Interviewer: The target is the endospore appendages core domain-containing protein from Bacillaceae, possibly a single domain of it: MSCSSSNQNGGNCCPAPQVFTENLCGNLLGPLSAAVWSTVGVSDFAQGTFEIFNSAQSLAVMTGAVGNGVNTAIFTVPAGTTGSVSIRKPAIFTVSVATGDNGTYCINLYKRLLA

The starting minibinder is: SDDVSITYRIRRSQLEKIAEQLGSDDPEIRRLLEALRGEDPEERKRAALELLPRAGKMEILDPDRVRVILDN

This is the structural model for those sequences.
């Protein structure tokens, strides 16, 4: 079951993909150093965007880390800033927040369903 | 490495505050503050791209994978 441009004799038209999206947001209040999201079961997401907003009244940067089983994308978010990363096949999202600091996180996930 | 992109979003006034906290007496920071306060939107974005990794204490290995949205 493949519809790709790589070395196909006779060419074949791919059906239009169905894209399902999932959005999840939550509050952040330090101290925190934990996964706020991870995959369950065998479900794979094609892409995800992982966002942290760090309150302007926070004293320290927040750190986000998104792993996909091969690599980990690490990003820091200063106070008053929204930072996000986009990564393929995300598996786990970890956030570190210092005591007394606060903010929010949001996750957008994209999954394709092929016939 | 090649599948990761970082986007920052921040108000200009908040980024000015961050830059002042980093060191308004530093000539490099002062240059970035001047650009951030200027009229040219592209120069403001370039200044933000230099300031945010410093504020986050994060080395940017590939600046082409970092975007900034700078709100007024």
């Amino acid at each position: 079951m493949s519809c790709s441009s790589s070395n196909q004799n006779g060419g074949n038209c791919c059906p239009a993909p169905q894209v399902f999206t999932e959005n999840l947001c939550g509050n952040l209040l330090g101290p925190l150093s934990a996964a706020v999201w991870s995959t369950v079961g065998v479900s794979d997401f094609a892409q995800g965007t992982f966002e942290i907003f760090n309150s302007a009244q926070s004293l320290a940067v927040m750190t986000g880390a998104v792993g996909n089983g091969v690599n980990t994308a690490i990003f820091t978010v200063p106070a008053g800033t929204t930072g996000s990363v986009s990564i393929r096949k995300p598996a786990i999202f970890t956030v570190s927040v210092a005591t007394g600091d606060n903010g929010t996180y949001c996750i957008n996930l994209y999954k394709r369903l092929l016939a | 490495s090649d599948d990761v992109s970082i986007t920052y979003r921040i108000r200009r006034s908040q980024l000015e505050k961050i830059a002042e906290q980093l060191g308004s007496d530093d000539p490099e920071i002062r240059r970035l503050l001047e650009a951030l306060r200027g009229e040219d939107p592209e120069e403001r974005k370039r200044a933000a791209l230099e300031l945010l990794p410093r504020a986050g204490k994060m080395e940017i290995l590939d600046p082409d994978r970092v975007r900034v949205i700078l709100d007024n």

Designer: All structures and binding outcomes here are computed predictions, not measurements.

Interviewer: What does S5E do to the binder?

Designer: This variant is predicted to bind more weakly. Ser5, on the binder's first strand, makes a backbone hydrogen bond with target Ser86, and glutamate keeps it. Elsewhere, binder Met58 loses its packing against target Phe75, which may explain the cost.

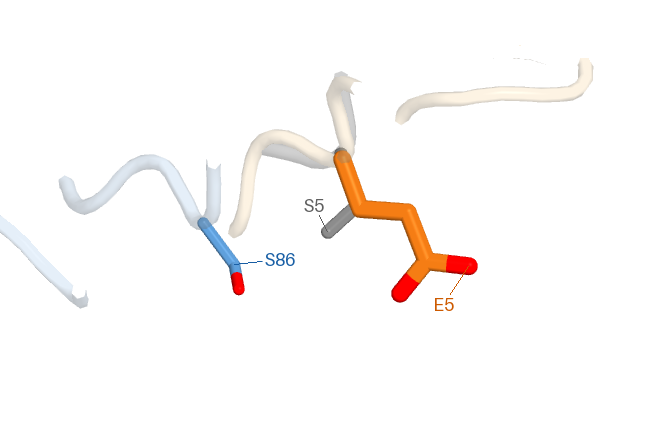
S5E beside target Ser86, with the old side chain gray, the new one orange and the target blue. Dashes in these pictures mark polar contacts in a single prediction; some don't hold up in repeat predictions, and the text doesn't count them.

Interviewer: What about D3G+A55L?

Designer: It is expected to be a much weaker binder. Originally, the binder's loop residue Asp3 rests against target Arg88, and Ala55, on its third helix, against target Pro78. The variant has no reliable placement. Glycine could loosen the loop, or leucine could crowd the proline.

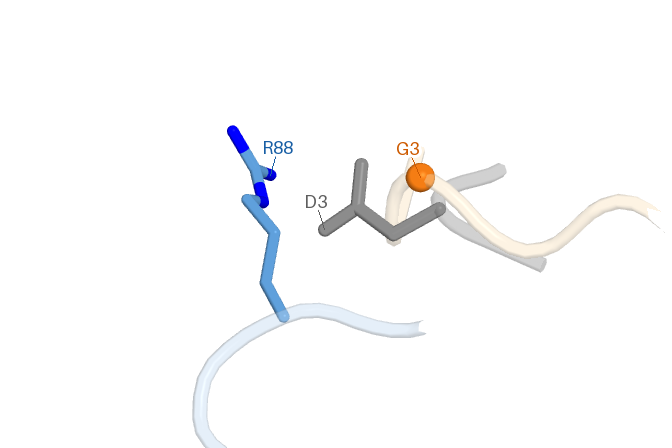
D3G beside target Arg88.

Interviewer: And S5D+A55L?

Designer: The predicted effect is strongly negative, and the binding arrangement is again uncertain. The recurrence of A55L suggests limited room against target Pro78. However, aspartate is a poor strand former and could also disturb the pairing with target Ser86.

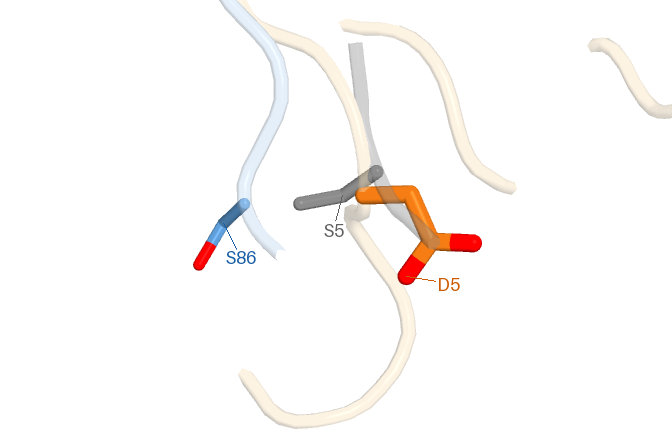
S5D beside target Ser86, with the variant laid onto the earlier design's pose.

Interviewer: How does S1T+M58F fare?

Designer: It is predicted to bind more weakly. Both are binder loop positions: Ser1 only grazes target Asn71, while Met58 lies against target Phe75. A rigid ring might fit less well than flexible methionine, but the variant has no dependable pose, and neither edit is isolated.

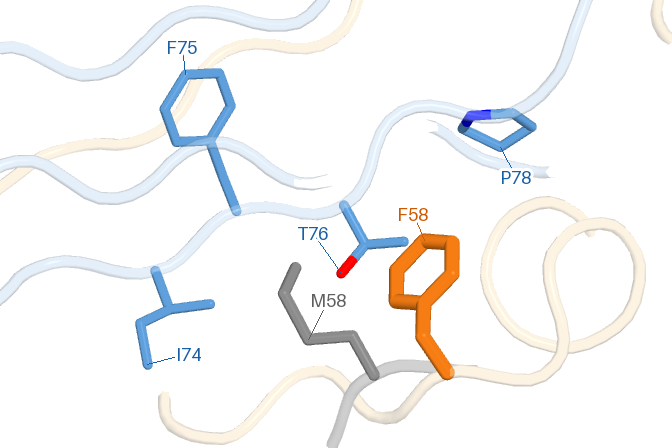
M58F with target Ile74, Phe75, Thr76 and Pro78.

Interviewer: What happens with D3E?

Designer: Predicted binding is about the same, so the starting sequence remains the best design so far. The longer side chain keeps its negative charge but trades packing against target Arg88 for a glancing contact with target Ser86. That packing seems dispensable.

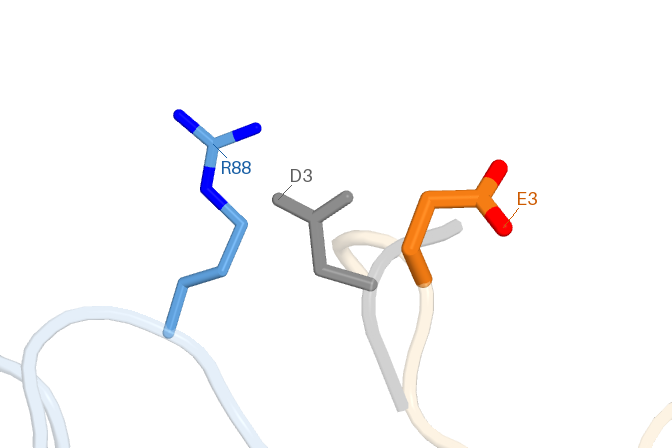
D3E with target Arg88.

Interviewer: What about I10L+A55R?

Designer: The pair is predicted to be very damaging, with no clear docking position. Binder Ile10 originally sits against target Gly80 and Thr81, where leucine's different branching might fit poorly. Arginine also puts a long, charged side chain where alanine meets target Pro78. Either could be responsible.

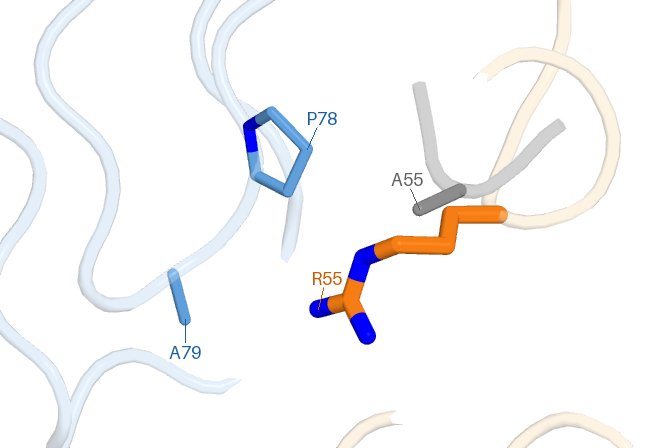
A55R near target Pro78 and Ala79, with the variant laid onto the earlier design's pose.

Interviewer: And T7S+R9H?

Designer: This variant is expected to be a weaker binder. The two strand positions keep their backbone hydrogen bonds to target Ser84 and Thr82, respectively, but binder Tyr8, between them, stops packing against target Thr81. Perhaps the original side chains hold the strand in better shape.

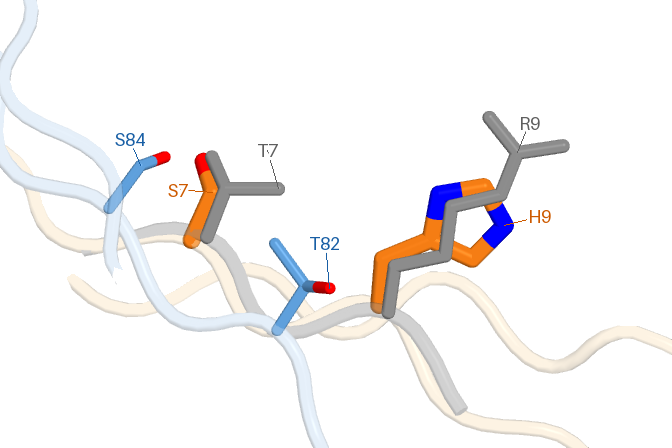
T7S+R9H with target Thr82 and Ser84.

Interviewer: What comes of S5E+I6R?

Designer: It is predicted to bind more tightly and becomes the best design so far, so both edits carry forward. Binder Glu5 keeps the backbone bond with target Ser86. Like isoleucine, binder Arg6 lies against target Val85, but it adds a hydrogen bond to the backbone of target Ile74. Arginine can do both with its hydrocarbon stem and polar tip. Since S5E alone is unfavorable, I6R probably supplies the gain, even though binder Tyr8 loses its hydrogen bond to target Thr76 and its packing against target Thr81.

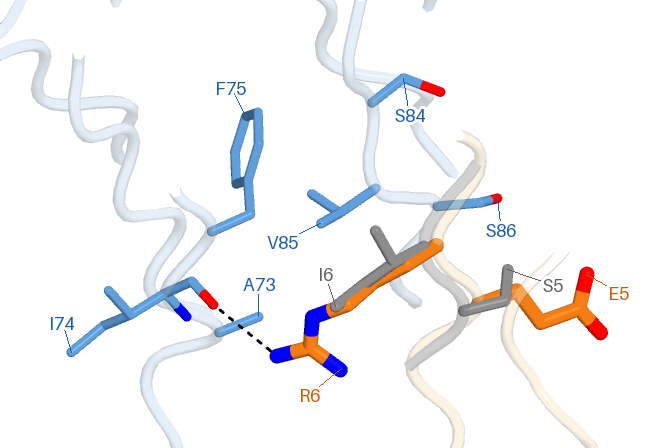
S5E+I6R with target residues including Ile74, Val85 and Ser86.

Interviewer: What does R12K do on that background?

Designer: The predicted effect is neutral, and the edit is not kept. Both residues are positively charged, and neither makes a lasting target contact from this position on the binder's first helix.

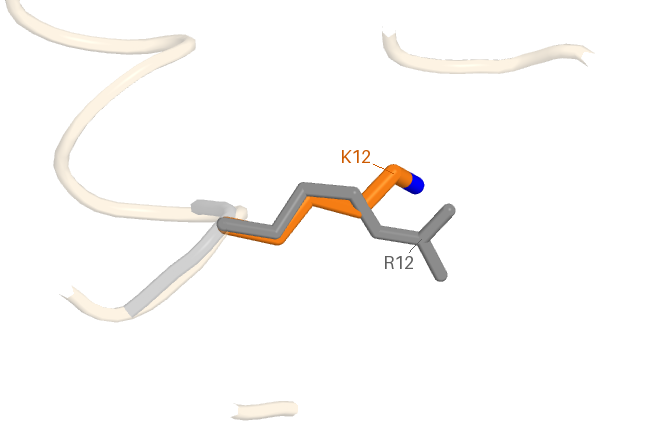
R12K, with no target residue close enough to draw.

Interviewer: How about Q14R+R67E?

Designer: Binding is predicted to be far weaker, with no trustworthy pose. In the starting design, Gln14 on the binder's first helix hydrogen-bonds to the backbone of target Ala79 and touches target Gly80; arginine may be too long there. Binder Arg67, on the second strand, has no persistent target contact, but reversing its charge could affect the fold.

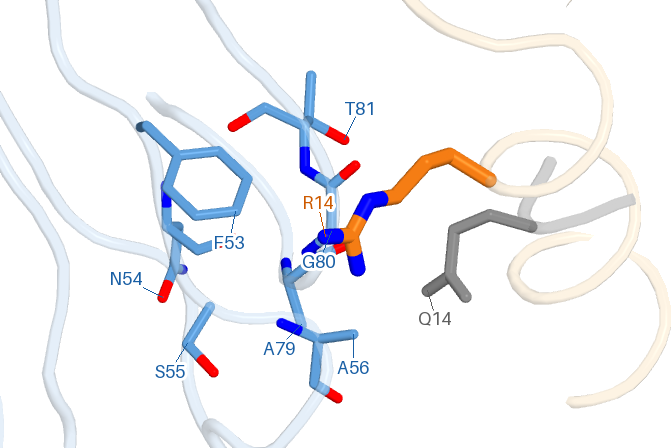
Q14R near target residues including Ala79, Gly80 and Thr81, with the variant laid onto the earlier design's pose.

Interviewer: And R9K+A55L?

Designer: This is expected to be a much weaker binder, and its placement is unresolved. Binder Arg9 pairs with target Thr82 through the backbone, which lysine should also manage. Suspicion therefore falls again on extra bulk against target Pro78, though A55L is not isolated.

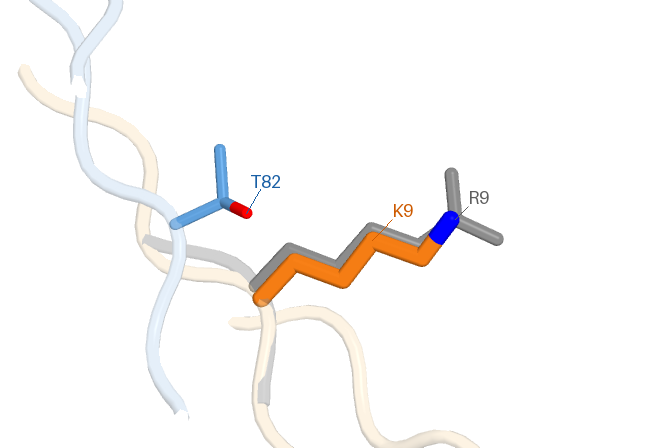
R9K beside target Thr82.

Interviewer: What about A35R?

Designer: It is predicted to be tolerated, with no real gain, and is left out. This position on the binder's second helix has no consistent target contact as either alanine or arginine.

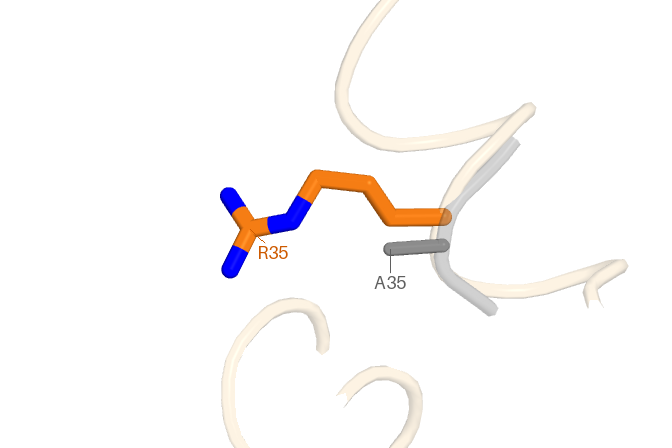
A35R, with no target residue near enough to show.

Interviewer: How does R6Q+A55M turn out?

Designer: The predicted effect is sharply negative, leaving no credible bound arrangement. Glutamine is shorter than binder Arg6 and may not reproduce its contacts with target Ile74 and Val85. Methionine, although flexible, may still be too large beside target Pro78.

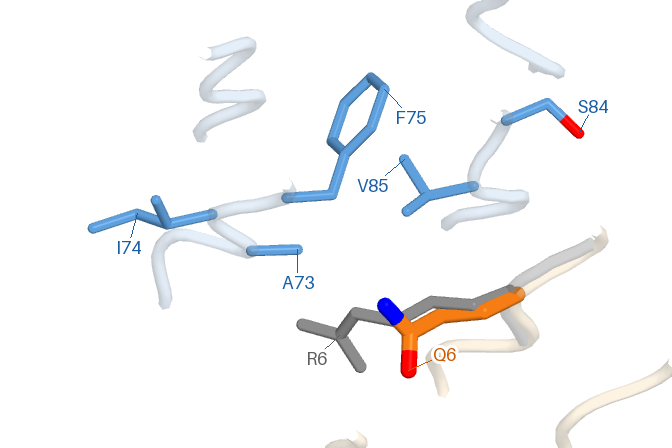
R6Q with target residues including Ile74 and Val85.

Interviewer: What does P53V do?

Designer: This variant is predicted to bind much more tightly and becomes the best design so far. Neither proline nor valine makes steady contact with the target from this spot on the binder's third helix. Elsewhere, binder Tyr8 regains its hydrogen bond to the backbone of target Thr76, while binder Ile10 and Met58 gain packing against target Gly80 and Pro78, respectively. Proline restricts the backbone and cannot donate a helical hydrogen bond, so replacing it may let the helix and its surroundings settle more favorably.

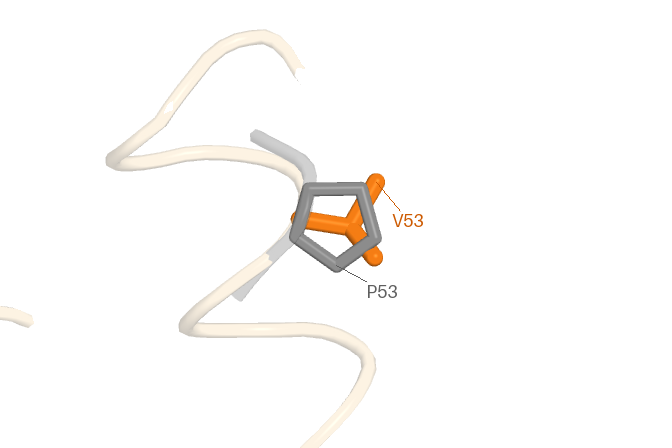
P53V, with no target residue close enough to draw.

Interviewer: And S24G?

Designer: Predicted binding is essentially unchanged, so serine stays. This binder loop position has no stable target contact before or after, and glycine's flexibility seems to matter little.

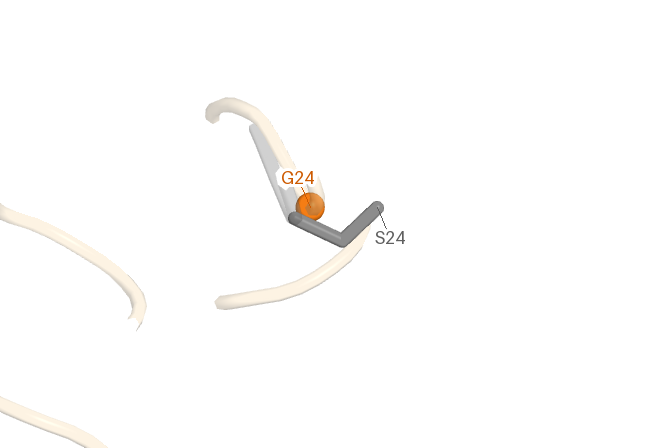
S24G, with no target residue near enough to show.

Interviewer: What about R9L+L52G?

Designer: The pair is predicted to be highly damaging, with no reliable pose. Binder Leu52 only brushes target Pro78 and Thr81, but glycine could destabilize the third helix. Leucine at binder position 9 could in principle keep the backbone bond to target Thr82, yet it removes a charge. The two effects cannot be separated.

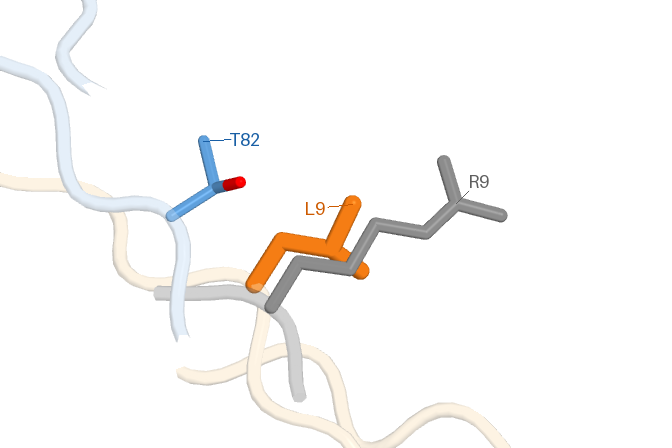
R9L beside target Thr82.

Interviewer: Which design is best overall?

Designer: The one carrying S5E+I6R+P53V, which has a confidently modelled interface and is predicted to bind far more tightly than the start: SDDVERTYRIRRSQLEKIAEQLGSDDPEIRRLLEALRGEDPEERKRAALELLVRAGKMEILDPDRVRVILDN

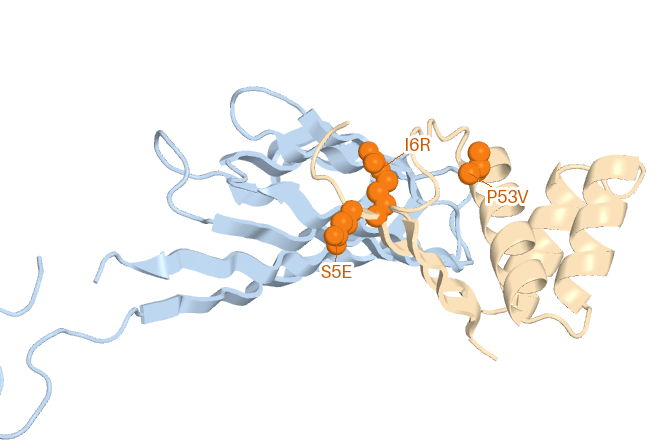
The final complex, with the target pale blue, the binder pale orange and side chains that differ from the start as orange spheres.

Interviewer: So what does this target want from a binder?

Designer: The predictions favor a strand that pairs backbone to backbone, with binder positions 5, 7 and 9 meeting target Ser86, Ser84 and Thr82. Side chains still matter there: threonine and arginine are the best-supported choices at 7 and 9, while Glu5 shows no benefit alone.

Around that pairing, they favor hydrophobic binder residues, with Val4 against target Ala73, Val85 and Ile87, and binder Ile10 against target Gly80. Binder positions 6 and 8 suit side chains that both pack and donate hydrogen bonds, with arginine reaching the backbone of target Ile74 and tyrosine that of target Thr76. Binder Asp3 forms a salt bridge with target Arg88 in the final model, though glutamate is tolerated in the starting design.

Beside target Pro78, they favor the binder's small Ala55 and flexible Met58, with the backbone of binder Gly56 bonding to target Thr76. Every variant enlarging position 55 is predicted to bind far more weakly, although each carries a second edit. The predictions therefore favor avoiding bulk there, being cautious with glycine in that helix, and choosing valine over proline at binder position 53, even though it lies outside the interface.